# An antibody Fv against a Deinococcus HxlR-type protein

The target is an HTH hxlR-type domain-containing protein from Deinococcus.

Target sequence: MSDMNDVAPPTFCPVYRAIGVLQEKWVLHIVRALLGSEKGFNELARAVGGCNSATLTQRLESLEDLGIIVKRTEDGGGKLARSVYSLTPAGQELQTVIDAIDAWARAHLSESEPTRCVG

Starting antibody Fv: VH: QVQLQQSGPRLVRPSQTLSLTCAISGDSVSSQYAWNSWIRQSPSRGLEWLGRTAVGKSQSNYYAVSVKSRITVNPDTSRNQFTLQLNSVTPEDTALYYCARIDVGVGGAFAFTYWGQGTLVTVSS VL: QSALTQPASVSGSPGQSITISCTGTSSDVGNLKGLSWYQQHPDKAPKVLLYDASKRASGVSSRFSGSKSGNTASLTISGLQAEDQADYHCSSPGSGLTIVFGGGTKLTVL

Backbone model:
């Protein structure tokens, strides 16, 4: 990407920045899982699948810092307070992105290896 | 704590623009955790969601299909308000108008936890 | 945009339990994700009771409960009291980041 440094004054490229966020492993899976409903940490881990706790925590913190999700704490009753994660208004707008991915995938990808389809 | 206070005319003539304002106290109109909407109620149609404040610069996907050619909803951050403009009104637009707010940190992503007091708007000559 | 269908009216006697249904009639409201319930007394704004089909809003009595099966959500009011006499509305997100309301149900306490 040397051309970013050699051209006219820097311009914001929203698509490039959006891809940088969305390309991070598990991010689109997290967003897709939360589009259906808010989820606690363990529910989200199950919906995403294959993501260890430390990685999931890091992704959730990053998404919260970006204003895509919000965390709230529910009274757990007994031993455990429970964190519940929801998409913010900005995060909910990713519905259109997820729908476009789904539509394209249904039209063009083979069914050679079934995978989890949450939603 | 969070309160929504409506203002605007109660009588509007056909073909004119209906304009209403919703002032928010206790939080920002542009909170990243909130959607601000207009909803109207009539005996024949019940509650009808009309549209919400845009997030960022996008606007078209956030209006009800029935009104989207005539409606604008905008925030005014300097006054901590959001507005409804509904163009080319007819008597069928006579209704009780509410502003309402979703706050994801309070009641999840789709529930209106805050409501204004309502403004009955009559459209007639 | 498809409607959410509610019965026009329901009645019950004090102490009884009653159930109000909300049924999605098209794919636009899907499986009623994010469904919410509101109580509205005469001349008052609606007040949220439940969100995400079954979670109670802050300060709402445990006499109000919600469930969802398929395309139908239910609001159950147990131990019916005179002050429960009101209109009840369901709401769900629709396609295109829109919001849909049901037609409303008038509850009469006998």
């Amino acid at each position: 990407m040397s051309d970013m440094n050699d051209v006219a004054p820097p311009t914001f490229c929203p698509v490039y920045r959006a891809i940088g966020v969305l390309q991070e492993k598990w991010v689109l899976h997290i967003v897709r899982a939360l589009l259906g409903s808010e989820k606690g940490f363990n529910e989200l881990a199950r919906a995403v699948g294959g993501c260890n706790s430390a990685t999931l925590t890091q992704r959730l913190e990053s998404l919260e810092d970006l204003g895509i999700i919000v965390k709230r704490t529910e009274d757990g009753g007994g031993k455990l307070a429970r964190s519940v994660y929801s998409l913010t208004p900005a995060g909910q707008e990713l519905q259109t992105v997820i729908d476009a991915i789904d539509a394209w995938a249904r039209a063009h990808l083979s069914e050679s290896e079934p995978t989890r389809c949450v939603g | 704590q969070v309160q929504l206070q409506q203002s605007g005319p109660r009588l509007v003539r056909p073909s004119q623009t209906l304009s209403l304002t919703c002032a928010i106290s206790g939080d920002s109109v542009s909170s990243q955790y909130a959607w601000n909407s207009w909803i109207r109620q009539s005996p024949s149609r019940g509650l009808e969601w009309l549209g919400r404040t845009a997030v960022g610069k996008s606007q078209s996907n956030y209006y009800a299909v029935s009104v989207k050619s005539r409606i604008t909803v905008n925030p005014d951050t300097s006054r901590n308000q959001f507005t409804l403009q509904l163009n080319s009104v007819t008597p069928e637009d006579t209704a009780l108008y509410y502003c309402a707010r979703i706050d994801v940190g309070v009641g999840g992503a789709f529930a209106f936890t805050y409501w204004g007091q309502g403004t009955l708007v009559t459209v007639s000559s | 945009q498809s409607a959410l269908t509610q019965p026009a009216s329901v009645s019950g006697s004090p102490g009884q339990s009653i159930t109000i249904s909300c049924t999605g009639t098209s794919s636009d409201v899907g499986n009623l994700k994010g469904l919410s319930w509101y109580q509205q007394h005469p001349d008052k704004a609606p007040k949220v009771l439940l969100y995400d089909a079954s979670k109670r809003a802050s300060g709402v009595s445990s006499r109000f409960s919600g469930s969802k099966s398929g395309n139908t959500a239910s609001l159950t009011i147990s131990g019916l009291q005179a002050e429960d006499q009101a209109d009840y509305h369901c709401s769900s997100p629709g396609s295109g980041l829109t919001i849909v309301f049901g037609g409303g149900t008038k509850l009469t306490v006998l």

The site spans a helical stretch from Pro89 to Thr96, a strand surface bearing Val70, Arg72 and Glu74, and a helix end and loop from Leu35 to Glu38. Binder residues carry H: for the heavy chain or L: for the light chain, numbered sequentially along each, while target residues have no prefix. All structures and binding outcomes here are computed predictions, so experiments might show something different.

## The strand surface and the edges of the site

Q: What happens when H:V104I in CDR-H3 is combined with the framework mutation L:Y51W?

A: The variant is predicted to bind worse than the starting design, which remains the running best. Originally, H:Val104 rests against Val70 and L:Tyr51 hydrogen-bonds to Arg72. Both replacements are larger and may crowd this surface, but the variant cannot be placed reliably enough to tell.

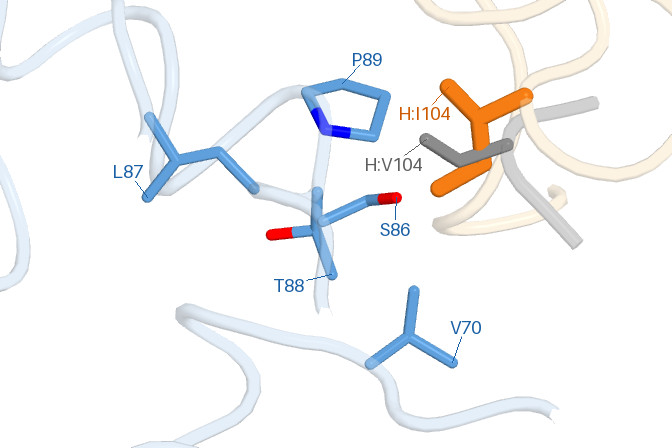
H:V104I is shown with the old side chain in gray, the new one in orange, and target Val70 and Ser86 to Pro89 in blue. Here and below, any dashes link polar atoms that lie close in one sampled model; the description keeps to bonds found in a majority of the models.

Q: How do polar residues at the same positions, H:V104N and L:Y51D, fare?

A: The modelled interface deteriorates sharply, leaving no trustworthy pose. Asparagine plausibly suits the nonpolar Val70 poorly, and aspartate may be too short to reach Arg72 as tyrosine does. Their effects cannot be separated.

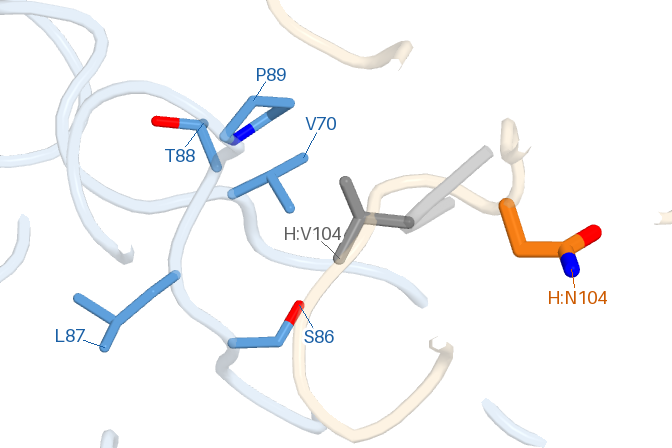
H:V104N is shown with target Val70 and Ser86 to Pro89.

Q: What follows from H:Q32R in CDR-H1 together with L:S95A in CDR-L3?

A: Predicted binding is about the same, and neither mutation is kept. H:Gln32 only grazes Gly67, Thr88 and Pro89, whereas arginine lies against Gly67. H:Val55 also gains contact with Pro89. Neither serine nor alanine at L:95 engages the target steadily.

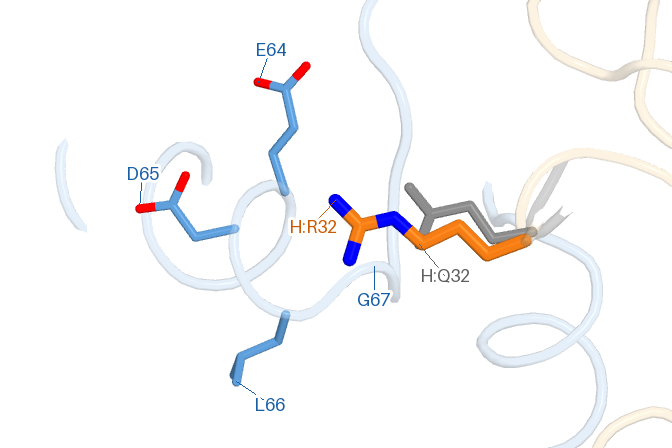
H:Q32R is shown with target Glu64 to Gly67.

Q: What does L:K55N in CDR-L2 do?

A: The modelled interface deteriorates. L:Lys55 lies against Glu38 and forms salt bridges with Glu38 and Glu74, while asparagine offers only a hydrogen bond to Glu38. Attraction to these acids apparently outweighs any repulsion from nearby Arg72 and Arg82, and lysine stays.

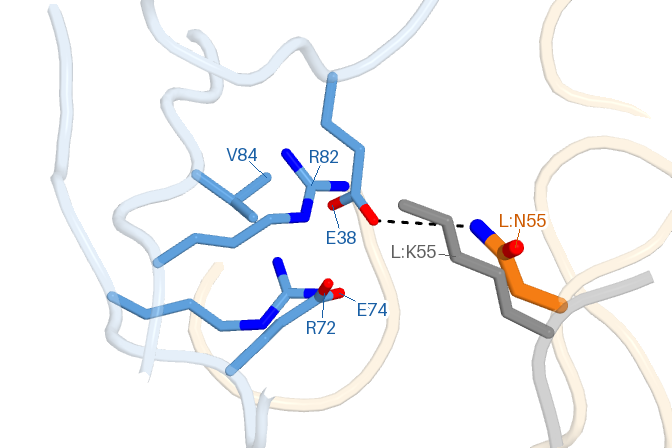
L:K55N is shown with target Glu38, Arg72, Glu74 and Arg82.

Q: How does H:V104N fare alongside H:A34R in CDR-H1?

A: This pair is predicted to bind far worse. In the running best, H:Ala34 brushes Pro89 and H:Val104 meets Val70, but the new contacts are uncertain. A bulky charge and a polar amide may both be awkward beside these nonpolar residues.

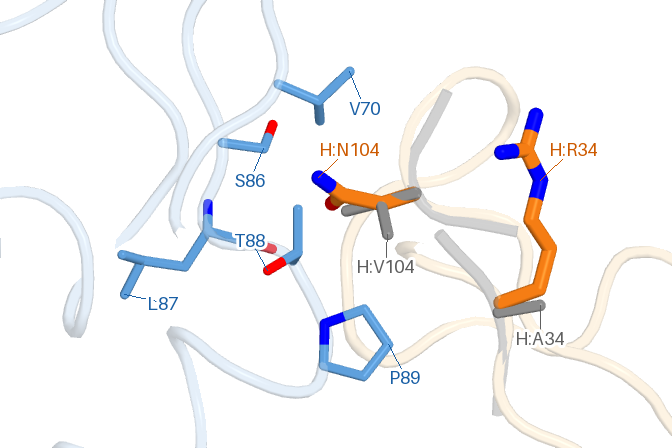
H:V104N and H:A34R are laid onto the earlier design's pose, with target Val70 and Ser86 to Pro89.

Q: What does H:Q32R do alone?

A: The modelled interface holds level, so glutamine stays. Arginine again replaces glancing contacts with closer contact at Gly67, which seems to be worth little.

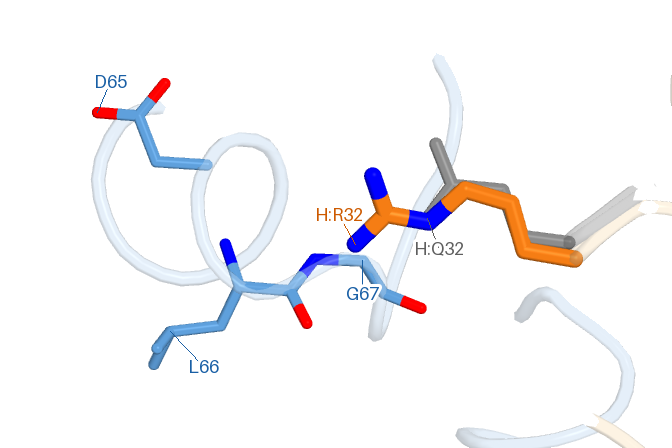
H:Q32R is shown with target Asp65, Leu66 and Gly67.

Q: What is the effect of the neighbouring mutation H:Y33V?

A: Predicted binding hardly changes, and the running best stands. H:Tyr33 covers Val70 and Thr88, while valine reaches only Val70. The hydrogen bond from L:Lys33 to the Leu35 backbone also disappears, suggesting that neither it nor the aromatic ring is essential.

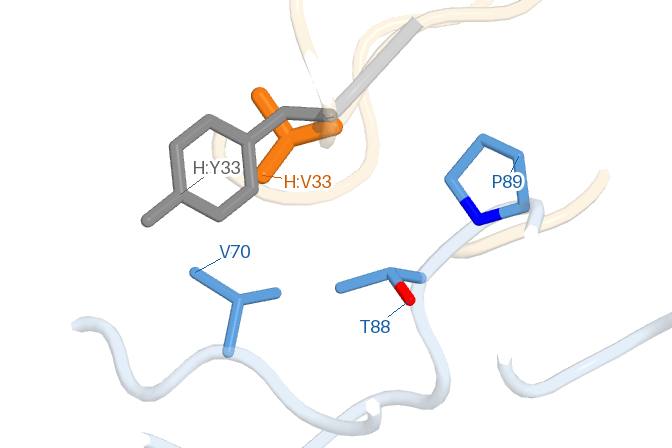
H:Y33V is shown with target Val70, Thr88 and Pro89.

## The helix around Pro89

Q: What comes of H:W35R in CDR-H1 with H:V55L in CDR-H2?

A: The modelled interface deteriorates severely. H:Trp35 normally lies against Pro89 and Glu93, and H:Val55 against Ala90. The variant has no dependable pose. Losing the broad tryptophan ring is a plausible cause, although the larger leucine could contribute.

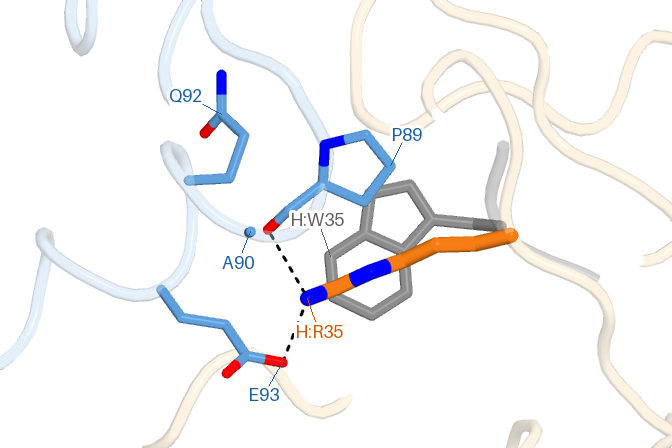
H:W35R is shown with target Pro89, Ala90, Gln92 and Glu93.

## CDR-H3 beside Val70 and Arg72

Q: How does H:G105R in CDR-H3 fare?

A: It is predicted to bind better and becomes the running best. Glycine grazes Arg72, and arginine only brushes Val70 and Arg72, which explains little. The benefit may be indirect: L:Gly34 gains a backbone-to-backbone hydrogen bond with Gly36 and L:Asp52 settles against Ser37, although L:Lys33 loses its bond to the Leu35 backbone.

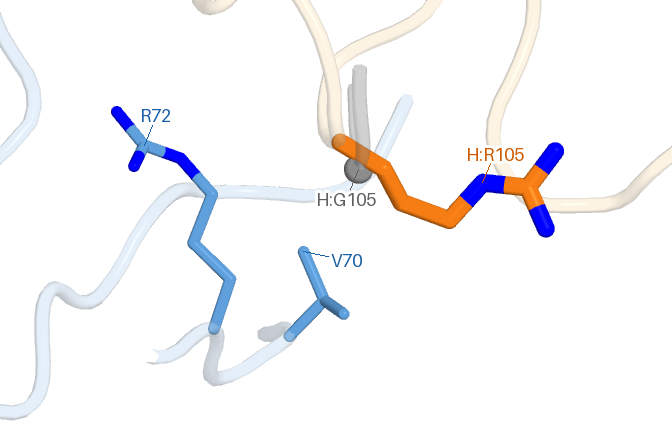
H:G105R is shown with target Val70 and Arg72.

Q: What happens with H:R105L plus L:G30E in CDR-L1?

A: The modelled interface improves, and both mutations are carried forward. Leucine sits against Val70, a natural nonpolar partner that arginine only skimmed. L:Glu30 lightly touches target Arg106, where glycine had no steady contact. Meanwhile, Gln92 gains a hydrogen bond from H:Trp35 and loses close contact with H:Phe110. Neither mutation can take the credit alone.

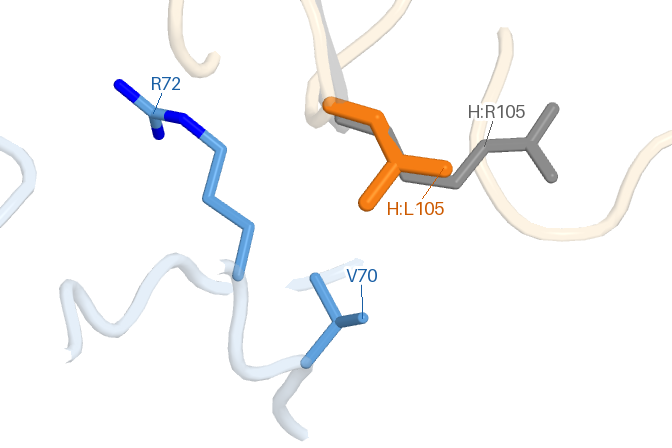
H:R105L is shown with target Val70 and Arg72.

## Gln92, Glu93 and their surroundings

Q: What does H:S60T in CDR-H2 do?

A: Predicted binding stays about level, and serine is retained. H:Ser60 hydrogen-bonds to Glu93, whereas threonine scarcely meets it, so this bond appears to contribute little.

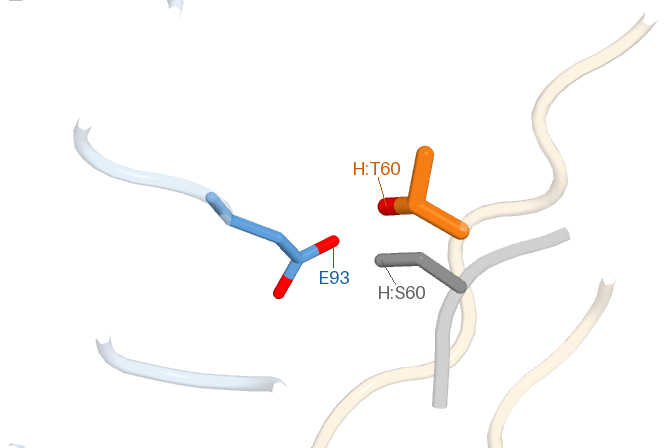
H:S60T is shown with target Glu93.

Q: What is the effect of H:A109K in CDR-H3?

A: The variant is predicted to bind worse. Lysine keeps alanine's contact with Gln92 and adds a hydrogen bond to the Leu34 backbone, while H:Val55 gains contact with Pro89. However, H:Trp35 trades its Gln92 hydrogen bond for simple packing and leaves Glu93, which also loses its bond to H:Ser60. The long side chain may unsettle the fit along the helix.

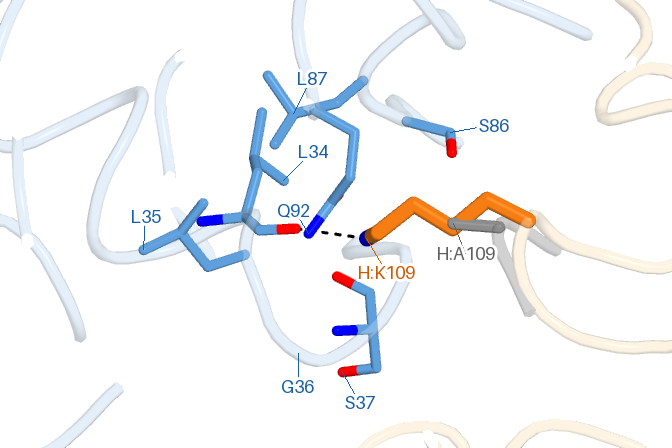
H:A109K is shown with target Leu34 to Ser37 and Gln92.

Q: How does H:V104M fare alone?

A: The modelled interface deteriorates greatly. In the running best, valine lightly touches Val70, Arg72, Ser86, Leu87, Pro89 and Gln92. Methionine presses against Val70 and Ser86 to Thr88. Elsewhere, H:Arg52 gains a salt bridge to Glu93, H:Phe110 returns to Gln92, and L:Lys33 bonds to the Leu35 backbone again. Yet H:Trp35 loses its Gln92 bond and Glu93 contact, and H:Leu105 leaves Val70. The extra length probably displaces more valuable interactions than it creates.

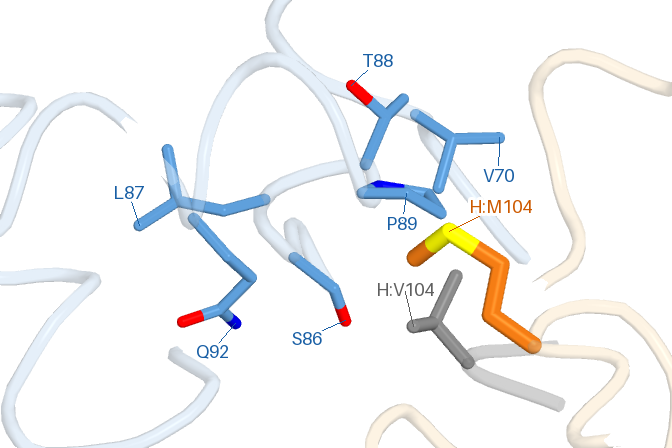
H:V104M is shown with target Val70, Ser86 to Pro89 and Gln92.

Q: What follows from combining H:Q32L and H:S60N?

A: Worse binding is predicted, and neither is kept. Leucine still grazes Thr88 and Pro89 but no longer Gly67, and asparagine preserves the hydrogen bond to Glu93. H:Val55 gains contact with Pro89 while L:Leu97 loses Gln95. These shifts do not clearly explain the decline.

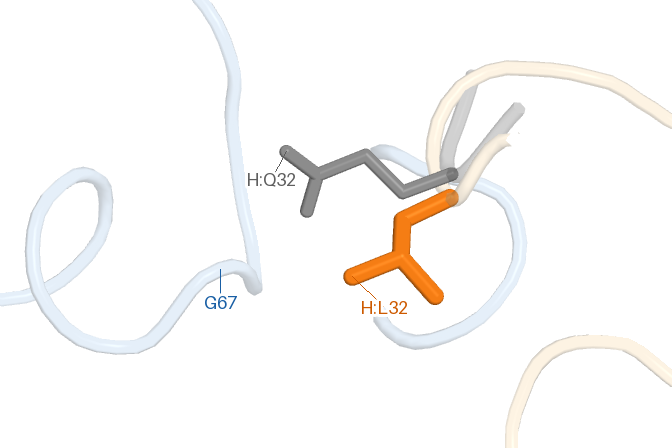
H:Q32L is shown with target Gly67.

Q: What does L:S95P in CDR-L3 do?

A: The modelled interface is essentially unchanged, and serine stays. Both residues only skim target Gln95, and the loop seems to tolerate proline's restricted backbone.

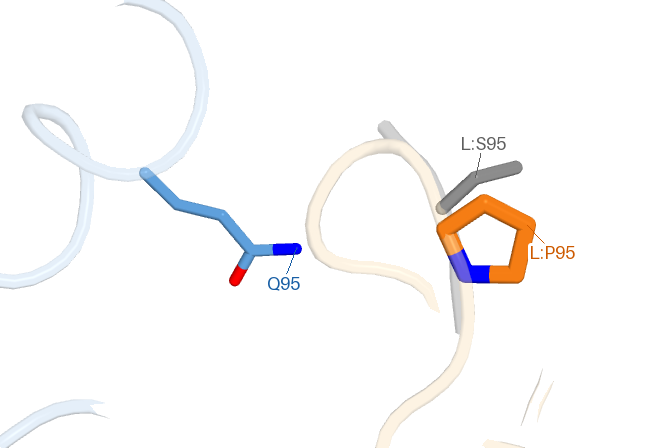
L:S95P is shown with target Gln95.

Q: What happens with H:F110N in CDR-H3?

A: The modelled interface improves, giving a new running best. Phenylalanine only brushes Leu35 and Gln92, whereas asparagine hydrogen-bonds to Gln92. The H:Ala109 backbone gains a bond to Gln92 too. A small amide likely complements this glutamine better than a loosely placed ring does.

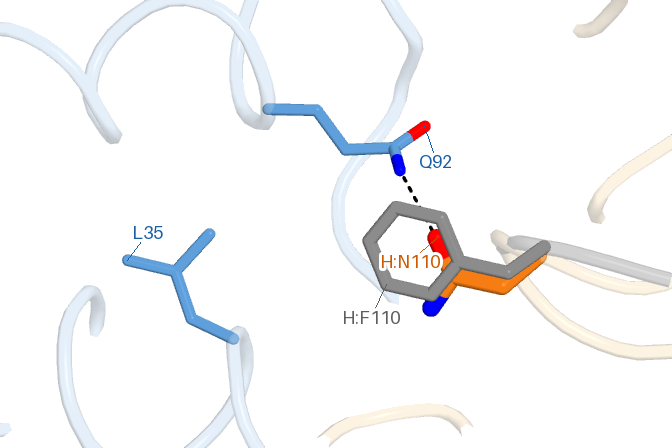
H:F110N is shown with target Leu35 and Gln92.

## The whole interface

The overall best design carries H:G105L, H:F110N and L:G30E. It is predicted to bind far better than the start, with a confidently modelled interface.

Final sequence: VH: QVQLQQSGPRLVRPSQTLSLTCAISGDSVSSQYAWNSWIRQSPSRGLEWLGRTAVGKSQSNYYAVSVKSRITVNPDTSRNQFTLQLNSVTPEDTALYYCARIDVLVGGANAFTYWGQGTLVTVSS VL: QSALTQPASVSGSPGQSITISCTGTSSDVENLKGLSWYQQHPDKAPKVLLYDASKRASGVSSRFSGSKSGNTASLTISGLQAEDQADYHCSSPGSGLTIVFGGGTKLTVL

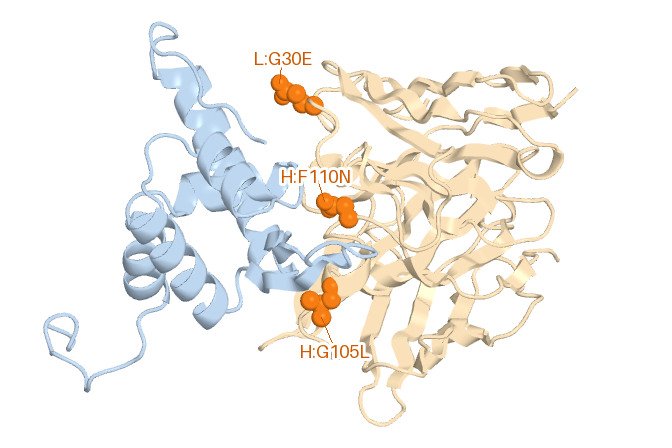
The final complex shows the target in pale blue, the binder in pale orange, and side chains that differ from the start as orange spheres.

Along the helix, the predictions favor packing combined with hydrogen bonds. H:Trp35 covers Pro89 and Glu93, and joins H:Asn110 and the H:Ala109 backbone in bonding to Gln92. H:Tyr62 bonds to Glu93, while L:Leu97 lies across Gln92, Glu93 and Gln95.

At Val70, they favor nonpolar partners: leucine at H:105, though it arrives together with L:Glu30, and either tyrosine or valine at H:33. Around Glu38, the favored arrangement has a positive charge at L:55, L:Tyr51 bonding to Glu38 and Arg72, and the L:Gly34 backbone pairing with Gly36.

The predictions argue against lengthening H:Val104 to methionine or H:Ala109 to lysine, and against removing the charge of L:Lys55. Other replacements of H:Val104, and those of H:Trp35 and L:Tyr51, also look risky, although that evidence comes only from paired mutations. Added contacts are best avoided when they displace those already holding Val70, Gln92 and Glu93.